Mutating a minibinder against a ribonuclease 3 domain

The starting design is a 93-residue minibinder that lays its third strand alongside a strand of its target, the double-stranded RNA-binding (DRBM) domain of Coxiella burnetii ribonuclease 3. All structures and binding effects here come from computation, not experiment.

Target sequence: DAKSLLQEWLQARRLPLPTYEVKITGEAHAQTFTVNCYVKGLPHKTEGVNTTRRRAEQIAAKRFLELLDD

Starting binder: MIIVDVRGRIQEFEPTDSLADIANALQKAVNEVMGLPNGAGGVDAFIFYDEATDERSIEFYDPDDNLVLLLEVELDKEKGTVTILKKEDLINQ

Modelled complex:
């Protein structure tokens, strides 16, 4: 999955693990999770939005991977 | 000075340290206590903000997605400082 691939890419380059910030909005039965993914030392910050935290995380990580070379 | 004790591994932070740096340092401490690697196979760390309650937390989950450490935190926007309101240590629970 995208989180695992990002983690492997960073570890291969001795870079820090990603930071995931999760903003929860909406009422308890209809929450929206907005996840921002960034890595200290890299200029990118990406976002995933979903009704579950896990899906929002994967979206943010996938978008982050798409910005990286090779 | 902020002091967080993770099963005998004392972590010290300045109130002006970022939540990301605090989370990263604690992630390493939790992995060491649990005998897990840093990175893949270790704990996941998240910084949560719940808009409805205005509550923030830093939460750590093991590879099986179980919560193992939770810190409820408060940010003072005027001072730019962090305060730890609550710690729940669930390691090996």
């Amino acid at each position: 999955d995208a989180k695992s691939l990002l983690q492997e890419w960073l570890q291969a380059r001795r870079l820090p693990l990603p930071t995931y910030e999760v903003k929860i909005t909406g009422e308890a039965h209809a929450q929206t999770f907005t996840v921002n993914c960034y890595v200290k030392g890299l200029p990118h910050k990406t976002e995933g939005v979903n009704t579950t935290r896990r899906r929002a995380e994967q979206i943010a990580a996938k978008r982050f991977l798409e910005l990286l070379d090779d | 000075m902020i002091i967080v004790d993770v099963r005998g591994r004392i972590q010290e932070f300045e109130p002006t340290d970022s939540l990301a740096d605090i989370a990263n340092a604690l992630q390493k401490a939790v992995n060491e206590v649990m005998g897990l690697p840093n990175g893949a196979g270790g704990v996941d760390a998240f910084i949560f903000y719940d808009e409805a309650t205005d509550e923030r937390s830093i939460e750590f989950y093991d590879p099986d997605d179980n919560l193992v450490l939770l810190l409820e935190v408060e940010l003072d926007k005027e001072k730019g400082t962090v305060t730890i309101l609550k710690k729940e240590d669930l390691i090996n629970q």

Binder Ile47, Tyr49 and Glu51 form backbone hydrogen bonds along target Tyr20, Val22 and Ile24. Binder Phe46 and Phe48 cover the adjacent surface, with salt bridges around the edges. Mutations are always in the binder, each mutant being built from and compared with the parent, the best design so far.

What does E51V do? Loop residue Glu51 forms a salt bridge with target Lys23, pairs backbones with Ile24 and rests on Thr25.

Prediction: Binding is predicted to diminish sharply, and no reliable bound arrangement emerges. Valine removes the charge, and its branching may also disturb the backbone pairing.

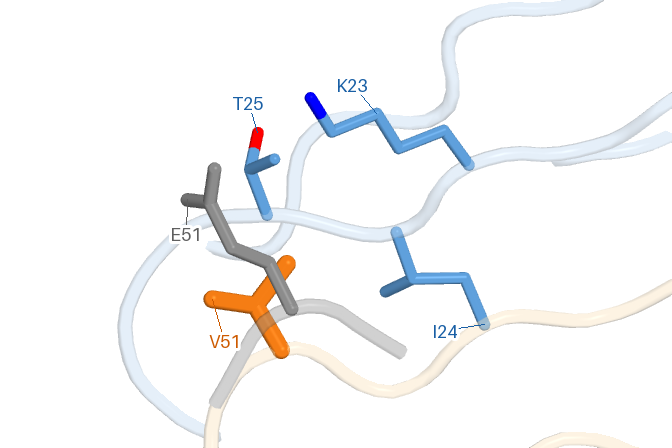
E51V, with the old side chain gray, the new one orange, and target Lys23, Ile24 and Thr25 blue. Only one of the repeated predictions is pictured each time, with dashes for its possible hydrogen bonds; the discussion ignores those that don't recur across predictions.

How does E59Q fare? Glu59, on strand 4, has no lasting contact with the target.

Prediction: Predicted affinity is higher, and this mutant becomes the parent. Gln59 makes no steady contact either, so contacts do not explain the gain.

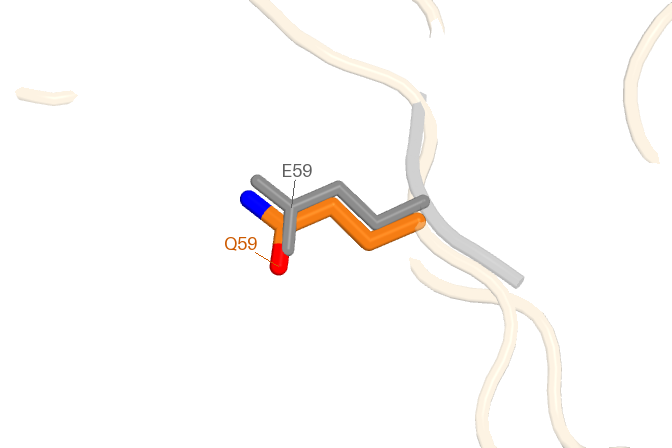
E59Q, with no target residue near enough to draw.

What follows from A20E+A40L+F46V+V82I? Ala20 in helix 1 meets target Thr19, and loop residue Ala40 grazes target Gln7 and Gln11. Phe46 lies against target Tyr20, Val22, Arg53 and Glu57, while Val82 on strand 6 has no steady partner.

Prediction: The set is predicted to be very harmful. Glu20 adds a hydrogen bond to target Tyr38 but approaches the target's like-charged Glu21. Leu40 meets target Ser4, binder Tyr61 reaches target Arg53, and Ile82 stays unengaged. Val46 retains only target Val22. Lost packing and repulsion are plausible causes, though neither is isolated.

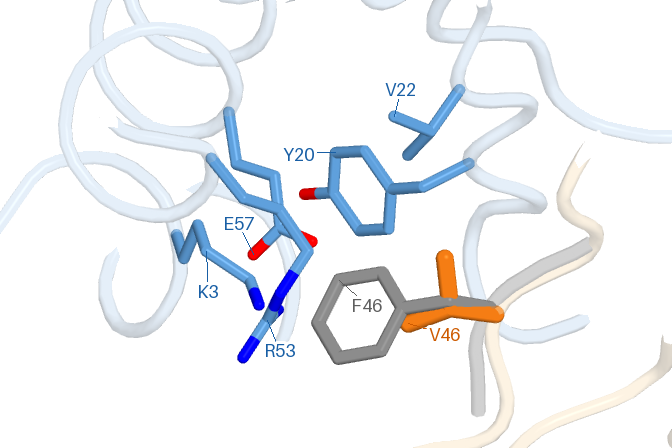
F46V with target Lys3, Tyr20, Val22, Arg53 and Glu57.

What about N38F+D44Y+Y49W+E51K? Loop residue Asn38 makes a backbone hydrogen bond to target Gln11. On strand 3, Asp44 pairs with target Lys3, and Tyr49 with the backbone of target Val22 and Ile24. Glu51 bridges to target Lys23.

Prediction: Predicted affinity is far lower, with no convincing placement of the binder. Removing two acidic partners of target lysines may contribute.

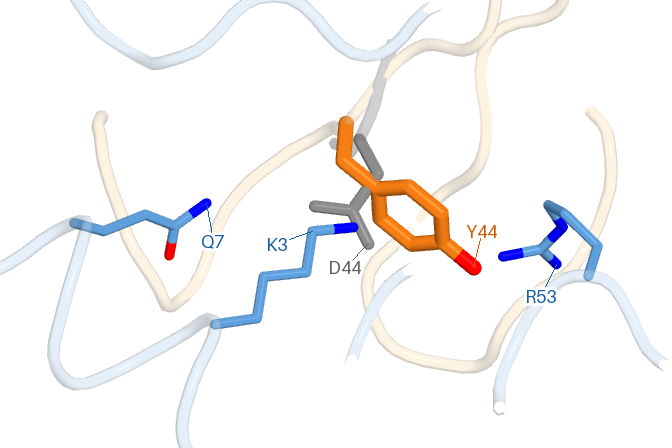
D44Y, overlaid on the parent's pose, with target Lys3, Gln7 and Arg53.

How does A40T+F48Y+D50F+E51Q compare? Ala40 brushes target Gln7 and Gln11, and Phe48 covers target Val22, Ile24 and Arg53. Asp50 on strand 3 skims target Ile24, and Glu51 pairs with target Lys23.

Prediction: These mutations are expected to reduce affinity greatly. The modelled complex is too uncertain to read, but losing the charge at binder position 51 is again a suspect.

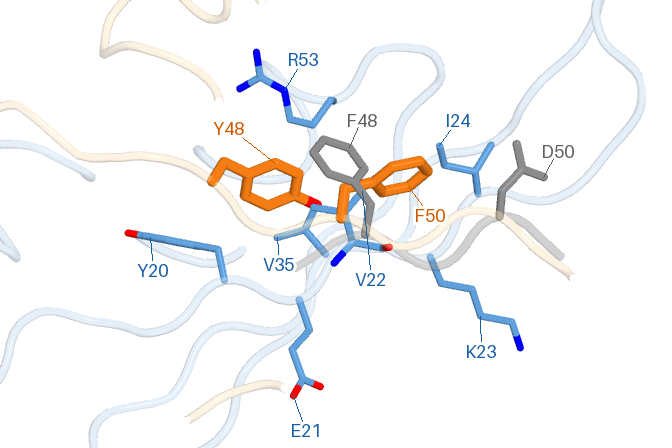
F48Y+D50F, overlaid on the parent's pose, with target Tyr20 through Ile24, Val35 and Arg53.

What does D21K+N24K+G39P+L75Y do? Asp21 in helix 1 bridges to target Lys40, and loop residue Gly39 lightly meets target Gln7, Gln11 and Leu17. Asn24 in helix 1 and Leu75 on strand 5 lack steady partners.

Prediction: The combination is predicted to be severely harmful and yields no dependable pose. Binder Lys21 may repel target Lys40, or proline may strain the loop.

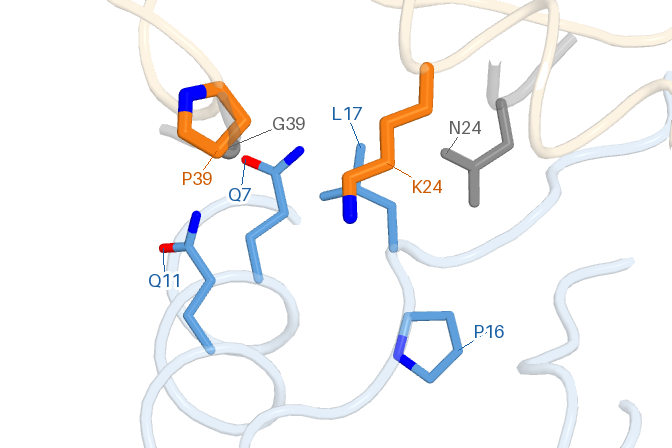
G39P+N24K with target Gln7, Gln11, Pro16 and Leu17.

What is the effect of E78D? Glu78 sits in a loop without sustained target contact.

Prediction: It is predicted to be harmless, and the parent stays. Asp78 keeps the charge and remains unengaged, probably leaving the interface undisturbed.

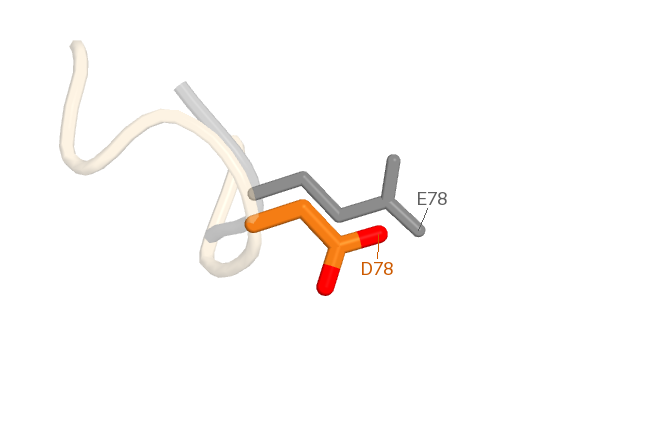
E78D, with no target residue close enough to show.

How does A45S+F48L+E51F+D65T fare? Ala45 on strand 3 grazes target Tyr20, and Phe48 covers target Val22, Ile24 and Arg53. Loop residues Glu51 and Asp65 bridge to target Lys23 and Arg53, respectively.

Prediction: Binding is predicted to diminish greatly, and the binder's position becomes uncertain. Losing both acids is a likely reason, although the other mutations may share the blame.

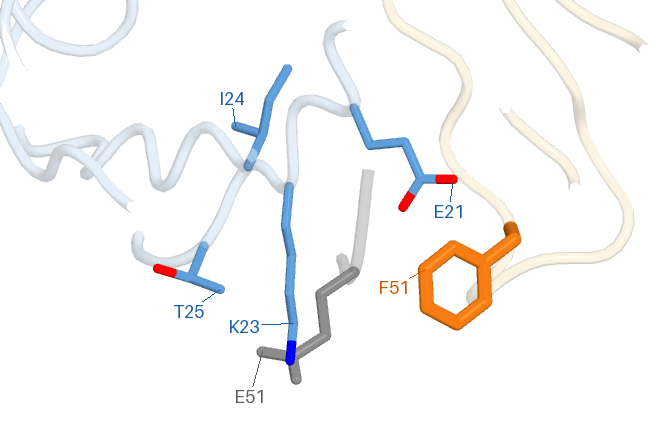
E51F, overlaid on the parent's pose, with target Glu21, Lys23, Ile24 and Thr25.

What happens with A40S, where alanine just reaches target Gln7 and Gln11?

Prediction: Predicted affinity is about the same, so the parent is retained. Ser40 gains a backbone hydrogen bond to target Gln7, which may merely replace one with water.

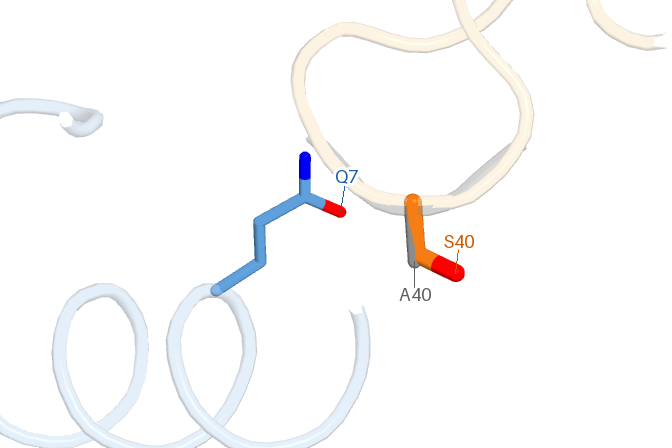
A40S with target Gln7.

What happens with A40H, replacing the same alanine beside target Gln7 and Gln11?

Prediction: Histidine is predicted to be harmless but is not carried forward. It only skims target Ser4, Gln7 and Gln11, suggesting room to spare here.

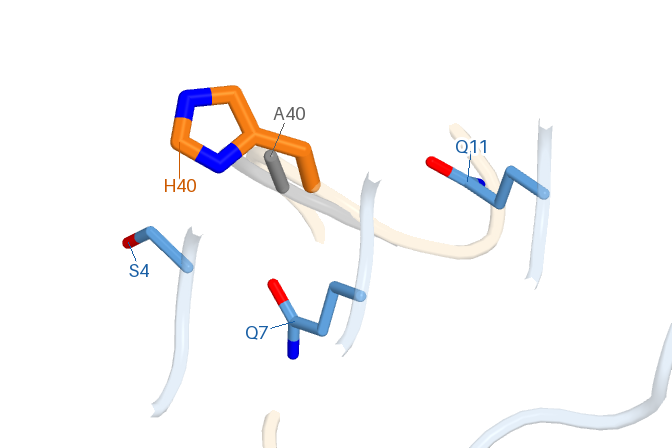
A40H with target Ser4, Gln7 and Gln11.

How does A20T compare? Ala20 rests against target Thr19.

Prediction: Predicted affinity is much lower. Thr20 keeps that contact and adds a hydrogen bond to target Tyr38, so contacts do not explain the loss. Perhaps this helix position needs a small side chain, which would also fit the mutant containing A20E.

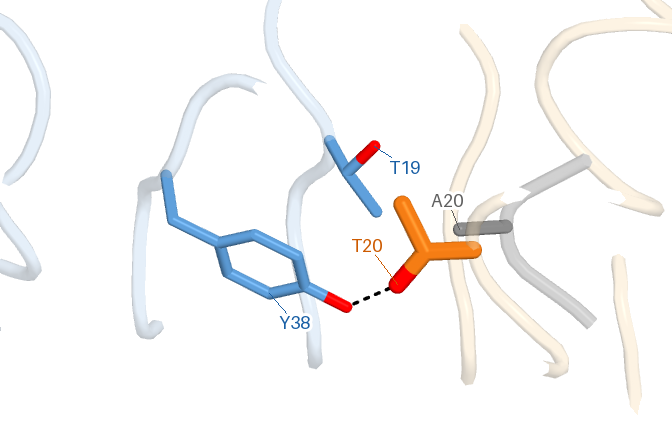
A20T with target Thr19 and Tyr38.

What follows from I47S+F48Y? Ile47 pairs backbones with target Tyr20 and Val22 and leans on Glu21. Phe48 covers target Val22, Ile24 and Arg53.

Prediction: The pair is expected to reduce affinity markedly. Those contacts persist and Tyr48 adds a hydrogen bond to target Arg53, but binder Ala20 loses target Thr19. Serine may support the strand and nearby helix less well, though its effect is not isolated.

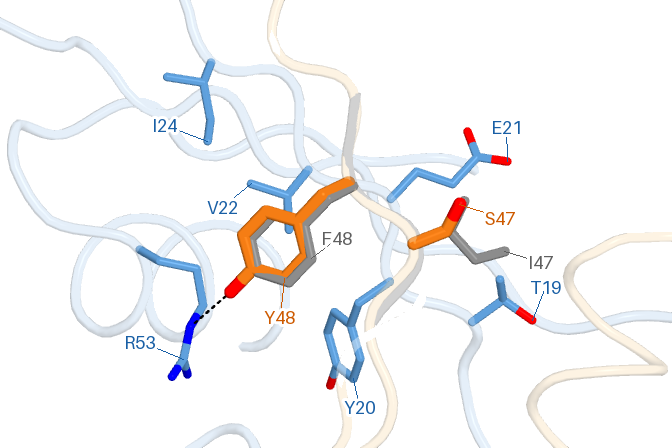
I47S+F48Y with target Thr19 through Val22, Ile24 and Arg53.

What follows from F46Y+F48I? Phe46 lies against target Tyr20, Val22, Arg53 and Glu57, and Phe48 against target Val22, Ile24 and Arg53.

Prediction: The pair is predicted to boost binding and joins E59Q in the parent. Tyr46 preserves the ring's packing and adds hydrogen bonds to target Lys3, Arg53 and Glu57. Ile48 keeps target Val22 and Ile24. Tyrosine seems suited to a hydrophobic patch with a charged rim, but the credit belongs to the pair.

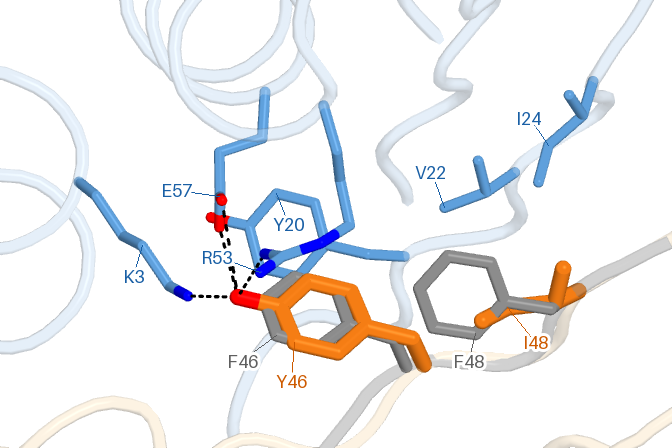
F46Y+F48I with target Lys3, Tyr20, Val22, Ile24, Arg53 and Glu57.

What does D44M do? Asp44 forms a salt bridge with target Lys3.

Prediction: It is predicted to be very harmful. Met44 settles against target Tyr20, which apparently cannot make up for the lost charge pair.

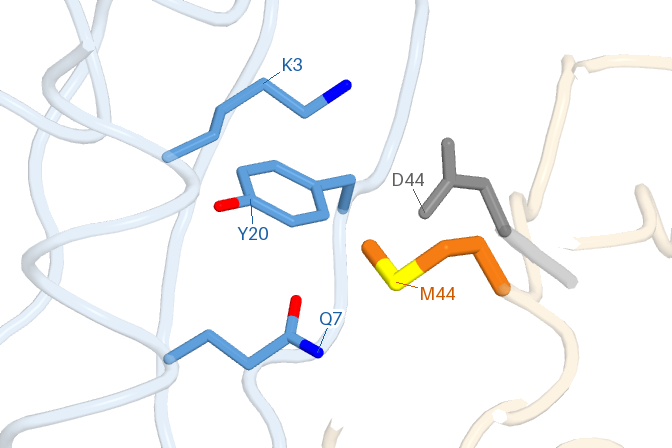
D44M with target Lys3, Gln7 and Tyr20.

How does N24H+A40P+K77E+E88V fare? In this parent, Asn24 grazes target Pro16, and Ala40 target Gln7 and Gln11. Lys77 in a loop and Glu88 on strand 6 have no steady partners.

Prediction: The set is expected to enhance affinity and gives the new parent. His24 hydrogen-bonds to target Thr19 and the backbone of Pro18, while Pro40 rests on target Gln7. Binder Glu77 and Val88 stay unengaged. The added contacts and a stiffer loop may help, but no single mutation can be credited.

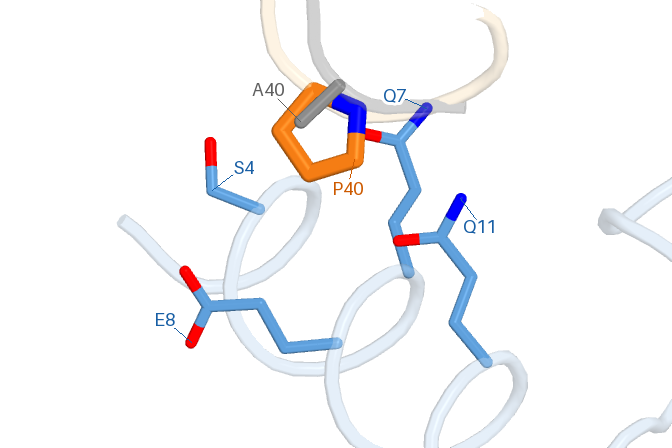
A40P with target Ser4, Gln7, Glu8 and Gln11.

What about D21I+D44K? Asp21 pairs with target Lys40, and Asp44 with target Lys3, close to the target's like-charged Glu57.

Prediction: Predicted affinity is far lower, and no trustworthy complex emerges. Losing both salt bridges probably outweighs any relief of repulsion.

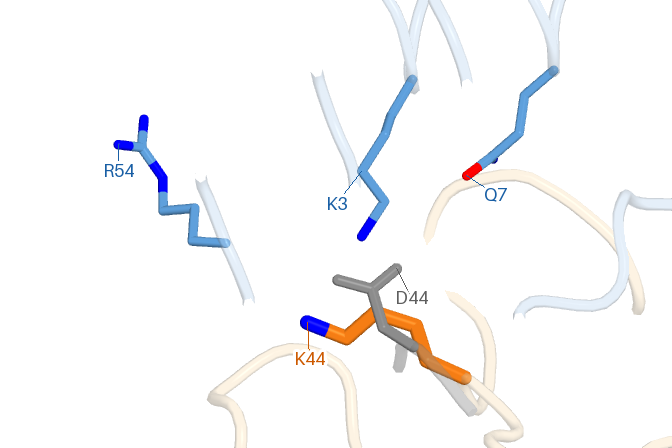
D44K with target Lys3, Gln7 and Arg54.

The best design overall carries N24H+A40P+F46Y+F48I+E59Q+K77E+E88V. Its interface is modelled with confidence, and its predicted affinity is far higher than the starting design's.

Final binder: MIIVDVRGRIQEFEPTDSLADIAHALQKAVNEVMGLPNGPGGVDAYIIYDEATDERSIQFYDPDDNLVLLLEVELDEEKGTVTILKKVDLINQ

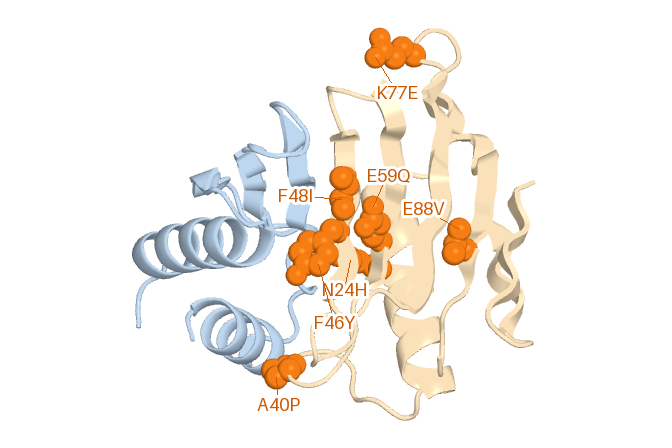
The final complex, with the target pale blue, the binder pale orange and the changed side chains as orange spheres.

The predictions favor a binder strand paired with target Tyr20, Val22 and Ile24 through the backbones of binder Ile47, Tyr49 and Glu51. Beside it, they favor an aromatic ring at binder position 46 and a hydrophobic side chain at 48, best as Tyr46 with Ile48. They also favor acids facing the target's positive charges: binder Asp44 with target Lys3, and binder Glu51 with target Lys23. Binder Asp21, facing target Lys40, and binder Asp65, facing target Arg53 and Arg54, fit this pattern but change only in combinations.

Elsewhere on the binder, the predictions favor a small alanine at 20 and neutral glutamine at 59. Position 40 tolerates variety, and His24 and Pro40 belong to a favorable set. They argue against removing or reversing the interface acids, enlarging Ala20 and, less certainly, shrinking residues 46 or 47. An extra hydrogen bond alone is no assurance of higher predicted affinity.